Researcher: A leucine on one of the target's loops sits between two helices of our minibinder. The target is a DUF3859 domain-containing protein from Vibrio.

Target: MIHNKMSVIGLLSILTLLGGCTSTLETQSTQAQQTKTNAAATVLINQFGQATPIVNNNQVVGYSFQDDSDTVTAKIGQFFGFRYKATQTIKLSAGSTQATVESSLPVVIEVTHPAINGSTSSSWNDTLYFGRQNYVMWQFESNQELVAGKWTVAVKLNNQTIAEKEFSVDVSENSKG

Starting binder: PPFTAEGMEEFLYYNNPPLDEYLDNDDADEISSLLDRAERRFGEEGRDVLRDVIRQRRRNRAQ

This is the structural model for those sequences.
Amino acid sequence: MIHNKMSVIGLLSILTLLGGCTSTLETQSTQAQQTKTNAAATVLINQFGQATPIVNNNQVVGYSFQDDSDTVTAKIGQFFGFRYKATQTIKLSAGSTQATVESSLPVVIEVTHPAINGSTSSSWNDTLYFGRQNYVMWQFESNQELVAGKWTVAVKLNNQTIAEKEFSVDVSENSKG
Amino acid sequence: PPFTAEGMEEFLYYNNPPLDEYLDNDDADEISSLLDRAERRFGEEGRDVLRDVIRQRRRNRAQ
Repeated sequence: MIHNKMSVIGLLSILTLLGGCTSTLETQSTQAQQTKTNAAATVLINQFGQATPIVNNNQVVGYSFQDDSDTVTAKIGQFFGFRYKATQTIKLSAGSTQATVESSLPVVIEVTHPAINGSTSSSWNDTLYFGRQNYVMWQFESNQELVAGKWTVAVKLNNQTIAEKEFSVDVSENSKG
Repeated sequence: PPFTAEGMEEFLYYNNPPLDEYLDNDDADEISSLLDRAERRFGEEGRDVLRDVIRQRRRNRAQ
């Protein structure tokens, strides 16, 4: 339960629609090159920035991004992060035509930020779903979290970063709730 | 054309993202075309691997 405060928004931190952003592909080519053949999954970040939850039947089913911007104005209630799609790396045993195809894999979300109560990172467990859009979101929930500076949001699979995006977070006096 | 695990893994790496779209959209023509491409490149073993991957993905989506 210790991680629930950050990942409760993640009851559907998953899901999903296909979208293509060619410039996101170019950005992820460097990360995909790094993880192309050696990681259990590779990822494409296809939207990022400030976002608003999309709610259907009292459930968050996704997020609508304001625009593709790495500048974030911190205020209570504001979401920011990214959407990604993942592809499983399929491996075959030598001399075999058998593969194991997973529907999902466990990941760790790690957000690096300026100090909040002495800590410069926050992390929580999440699930990467293949064949779907996945969302990674930070919601500012308290005044202590309204800290200007560089924030980096990362997805880690088997202790390896498979996606990350850096954001510049600004704070205004009107952002505090 | 000879089947190798490495070659088939590379084929799947580049074609898995399109395959997910075809499955999401129930695009039977594109799925059939991909199976034919696997067979042309790797023979019946290549088609069999891809068919098995497709069957597993469909099963996972039905849950």

Modeller: That is the target's L92. The binder's first helix runs past it and the target's I90, K91 and T87, while the third lies against the target's T97 and V101. All structures and changes in binding here are computed, not measured.

Researcher: What would you expect from A to I at position 5? In the first helix, the binder's A5 rests on the target's L92.

Modeller: Probably much weaker binding, with no reliable pose predicted. The branched side chain may not fit this particular arrangement of helices.

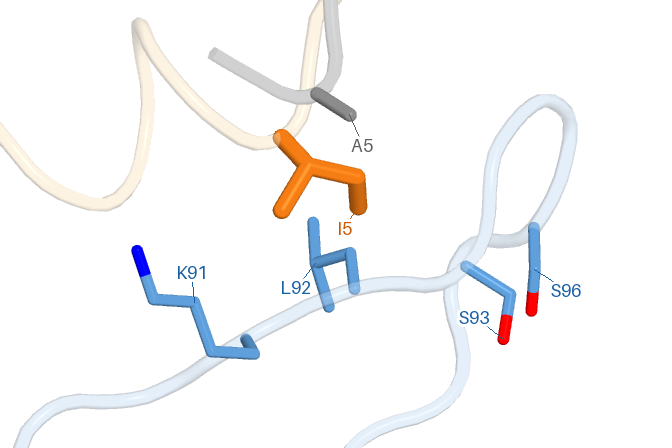
A to I at position 5 near the target's L92, with old side chains gray, new ones orange and target residues blue. Here and below, any dashes link polar atoms that lie close in one sampled model; the discussion ignores those that don't recur across predictions.

Researcher: True or false: Y to A at position 13 with E to S at 21 beats the start. Y13 lies against the target's K36; E21 has no steady partner.

Modeller: False, it is predicted to do far worse, without a settled pose. Losing the ring against the lysine is a plausible cause, though the mutations aren't separated.

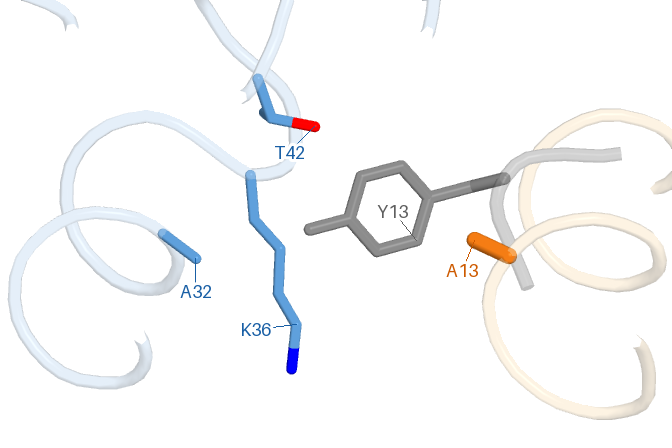
Y to A at position 13, with the target's A32, K36 and T42.

Researcher: Is binding better after V to M at position 53 and N to Y at 60, in the third helix? V53 touches the target's V101, and N60 hydrogen-bonds to its backbone.

Modeller: No, it's predicted to be worse, and the pose is uncertain. Either larger side chain could crowd that loop.

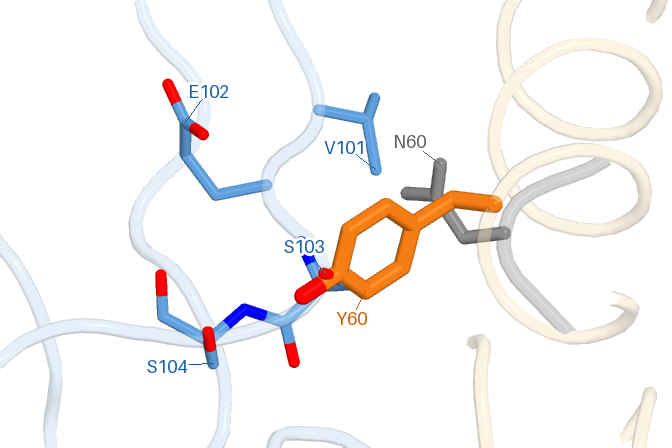
N to Y at position 60, beside the target's V101 to S104.

Researcher: Do L to F at position 12, R to L at 57 and R to M at 61 reduce binding? L12 contacts the target's I90. R57 only grazes its Q88, I90 and V101, and R61 its G131.

Modeller: No, predicted binding increases, making this the current lead. The pose shifts: F12 reaches both I90 and L92, L57 settles on V101, and M61 on G131. The binder's F3, D20 and N60 also gain contacts. Nonpolar side chains may suit this greasy patch better than arginines, but no single mutation can take the credit.

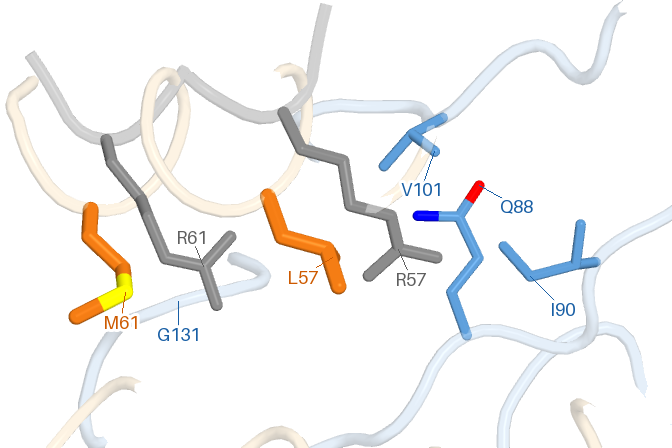
R to L at position 57 and R to M at 61, with the target's I90, V101 and G131.

Researcher: What should A to V at position 5 and E to R at 21 do? A5 still touches the target's L92, and E21 nothing consistently.

Modeller: Probably weaken binding sharply; no dependable pose emerges. Valine is a poor helix former and arginine reverses a charge, so either could be responsible.

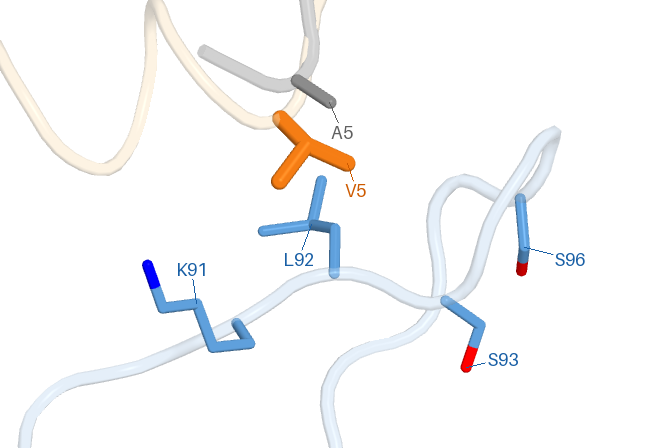
A to V at position 5, near the target's K91 and L92.

Researcher: Would E to A at position 10, Y to E at 14 and Q to K at 56 outperform the current lead? Only Q56 has steady contacts, touching the target's V101 and hydrogen-bonding to the backbone of A99 and V101.

Modeller: The two are predicted to roughly tie, so the lead stays. K56 loses the V101 hydrogen bond but keeps the rest, while the binder's N16 picks up the target's T87 and Q88, perhaps compensating. Positions 10 and 14 remain uninvolved.

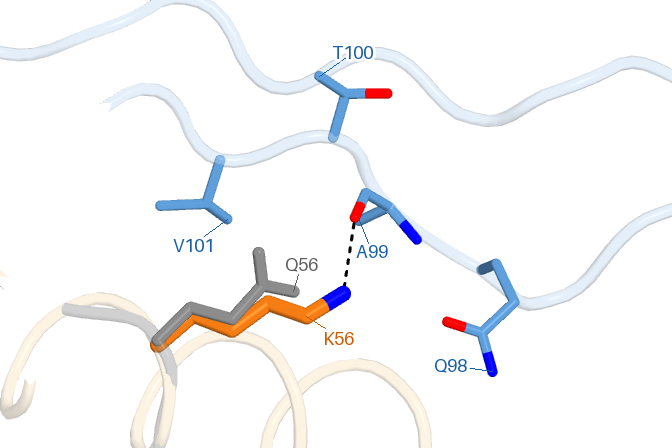
Q to K at position 56, beside the target's A99 and V101.

Researcher: Is binding better with A to I at position 5 and F back to L at 12? Both old residues touch the target's L92, and F12 also its I90.

Modeller: Better, yes, in the prediction, and this becomes the current lead. I5 covers L92 while L12 keeps just I90. The binder's F3 leaves L92, its E9 gains a salt bridge with the target's K91, and N16 engages T87 and Q88. This differs from the first variant only by L57 and M61, so those apparently let the binder accommodate I5.

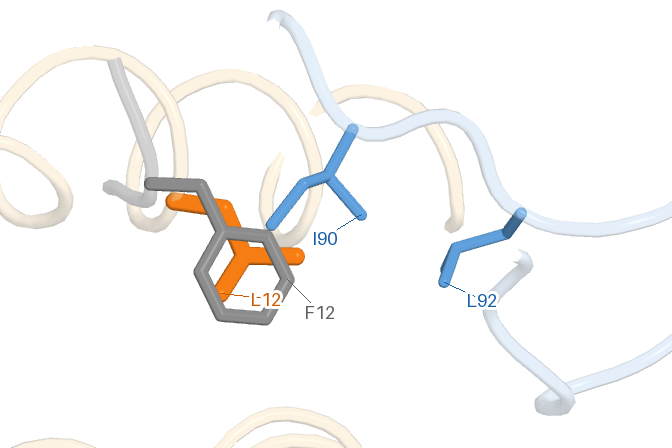
F to L at position 12, with the target's I90 and L92.

Researcher: Do P to A at position 18 and M to R at 61 reduce binding? P18 has no regular contact; M61 rests on the target's G131.

Modeller: No, predicted binding roughly holds, and the lead is unchanged. R61 still touches G131 but approaches the target's like-charged K85. The binder's Y13, N16 and V53 lose some packing, so the contacts don't explain the tie.

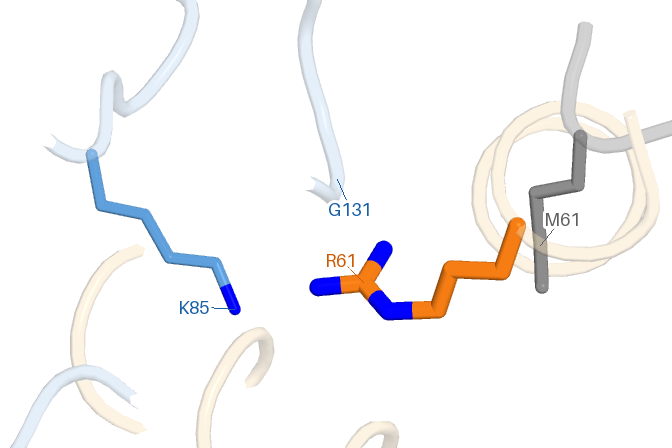
M to R at position 61, with the target's K85 and G131.

Researcher: What would you expect of P to F at position 17 with D to A at 48? P17 sits on the target's strand residue T87; D48 has no steady partner.

Modeller: Probably a large loss of binding, with no clear placement. Either the added bulk or the lost charge could matter.

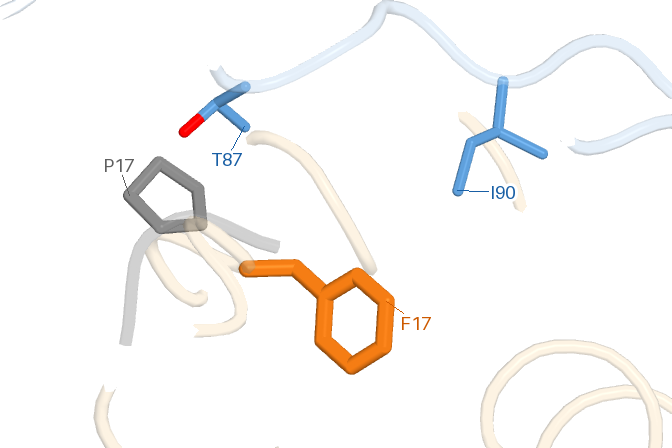
P to F at position 17, near the target's T87 and I90.

Researcher: True or false: E to Y at position 9 with Y to K at 13 beats the current lead. E9 pairs with the target's K91 and hydrogen-bonds to the L92 backbone. Y13 touches the target's K36 and bonds to the T37 backbone.

Modeller: False, it is predicted to fall far behind, with no trustworthy pose. Removing an acid and adding a base beside the target's lysines is likely unfavorable.

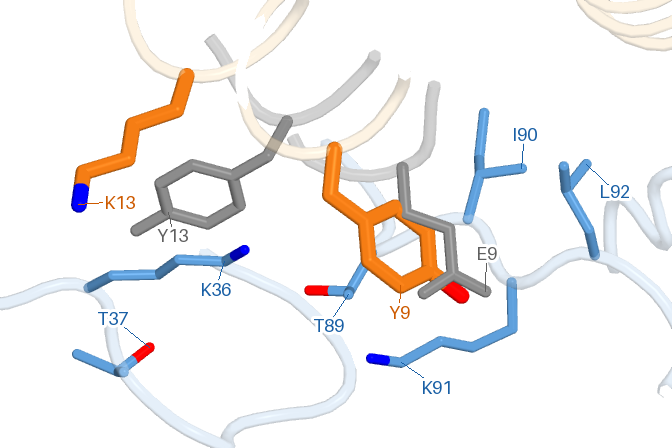
E to Y at position 9 and Y to K at 13, near the target's K36 and K91.

Researcher: Is binding better after N to G at position 16? N16 touches the target's T87 and hydrogen-bonds to the Q88 backbone.

Modeller: Yes, it's predicted to be better, and we carry it forward. The pose shifts and G16 only brushes T87. The contacts don't explain the gain; perhaps removing the side chain lets the helix settle more comfortably.

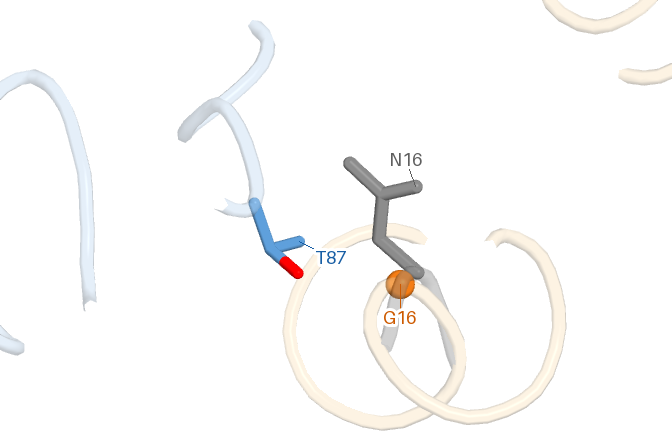
N to G at position 16, beside the target's T87.

Researcher: Do P to F at position 17 and E to W at 45 reduce binding? P17 contacts the target's T87, and E45, in the third helix, its T97.

Modeller: Yes, predicted binding drops steeply and the pose is unresolved. Tryptophan may be too large beside that loop, though it isn't tested alone.

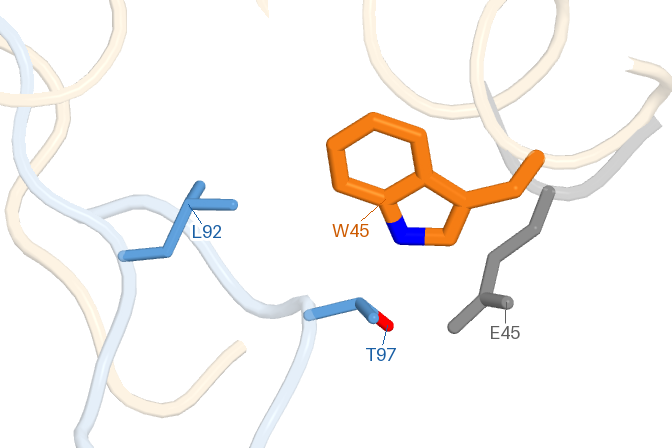
E to W at position 45, near the target's L92 and T97.

Researcher: What should Y to V at position 13 do by itself? The tyrosine lies against the target's K36.

Modeller: Probably weaken binding. V13 loses K36 and barely reaches the target's T89, suggesting that the ring's reach to the lysine matters.

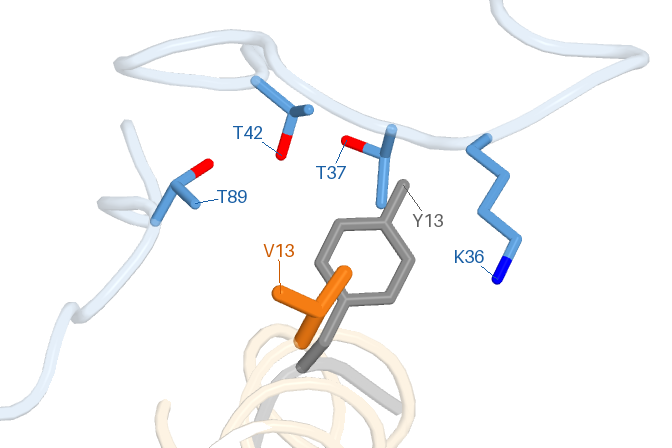
Y to V at position 13, with the target's K36 and T89.

Researcher: Would E to D at position 9 with P to A at 17 outperform the current lead? E9 holds the target's K91 and L92 backbone; P17 touches its T87.

Modeller: No, it is predicted to underperform badly, with no firm pose. Aspartate keeps the charge but may be too short, and alanine offers the strand little surface.

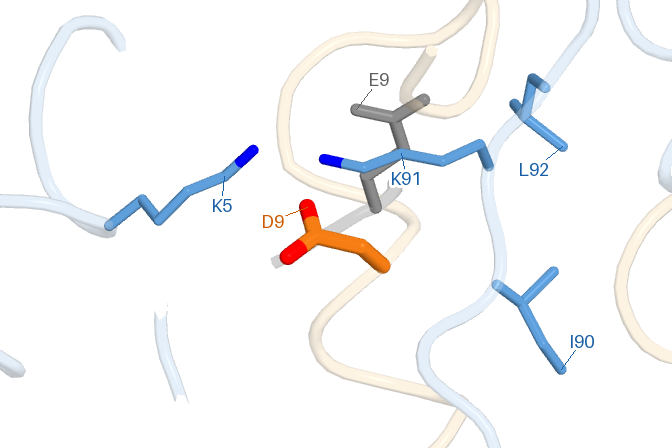
E to D at position 9, near the target's K91 and L92.

Researcher: Is binding better with P to F at position 17, E to W at 45 and D to A at 48 together? P17 touches the target's T87, E45 its T97, and D48 nothing steadily.

Modeller: No, it's predicted to be far worse, again without a reliable pose. Adding A48 doesn't rescue the F17 and W45 pair.

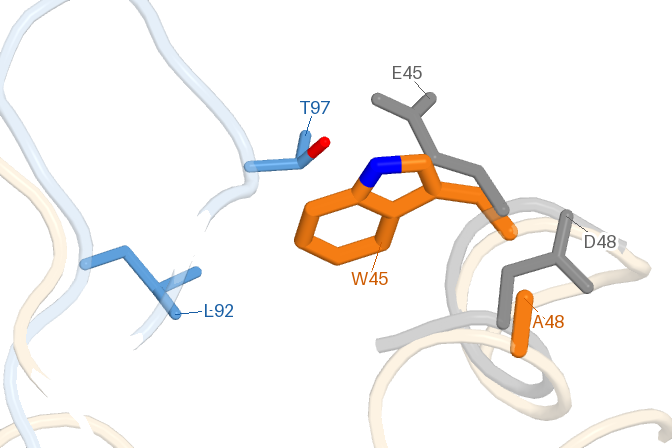
E to W at position 45 and D to A at 48, with the target's L92 and T97.

Researcher: Do E to Q at position 6, E to L at 9 and E to P at 10 reduce binding? Only E9 has steady partners, the target's K91 and L92.

Modeller: Yes, greatly, in the prediction, and the placement is uncertain. Leucine cannot form the salt bridge, and proline may disrupt the helix.

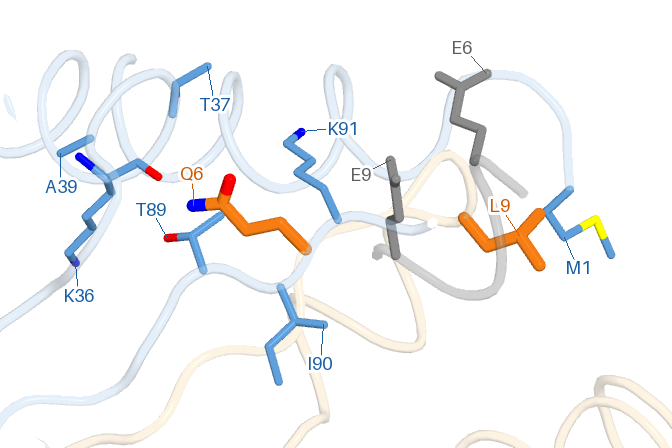
E to Q at position 6 and E to L at 9, near the target's K36 and K91.

Researcher: What would you expect from P to F at position 17 with M to R at 61? P17 rests on the target's T87, and M61 on its G131.

Modeller: Probably stronger binding, so it becomes the current lead. The pose shifts, and F17 spreads across the target's strands at T42, V43, L44, K85, A86 and T87. The binder's D20 trades its T87 hydrogen bond for a salt bridge with K85, although R61 brings like charge near that lysine. The ring plausibly drives the gain, but it isn't isolated. Its earlier failures all included W45 or A48 and lacked R61.

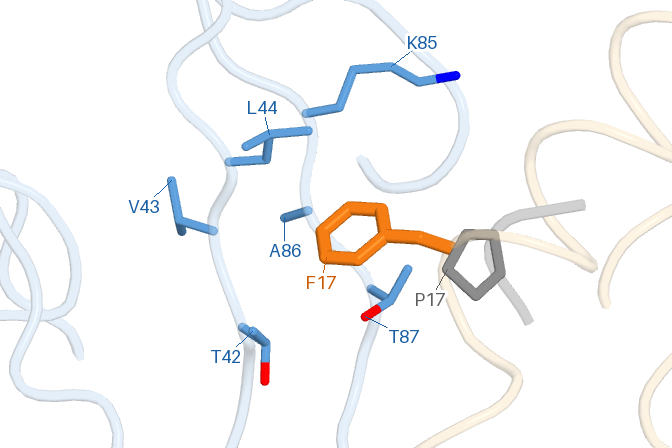
P to F at position 17, with the target's T42 to L44 and K85 to T87.

Researcher: Which design is best overall?

Modeller: That last variant, predicted to bind far better than the start, with a confident interface. It carries I5, G16, F17 and L57.

Final binder: PPFTIEGMEEFLYYNGFPLDEYLDNDDADEISSLLDRAERRFGEEGRDVLRDVIRQLRRNRAQ

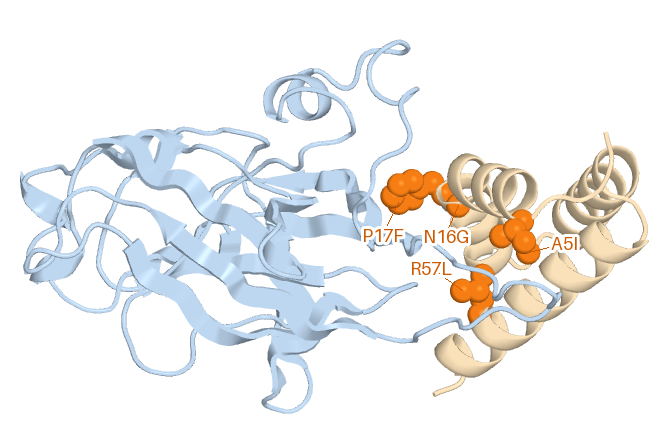
The final complex, target pale blue and binder pale orange, with side chains that differ from the start as orange spheres.

Researcher: So what does this target want from a binder?

Modeller: The predictions favor nonpolar cover for its L92, I90 and V101, supplied by the binder's I5, M8, L12, V49, V53 and L57, and an aromatic ring at 17 over the strands, here with glycine at 16. The target's lysines suit glutamate at 9 for K91, tyrosine at 13 for K36, and aspartates at 20 and 24 for K85. The binder's Q56 and N60 hydrogen-bond to the backbone around V101.

They argue against shrinking position 13 and, less certainly because mutations came together, against replacing E9 or adding bulk at 45, 53 or 60. Context matters throughout: I5 and F17 each appear in both the best design and much poorer variants.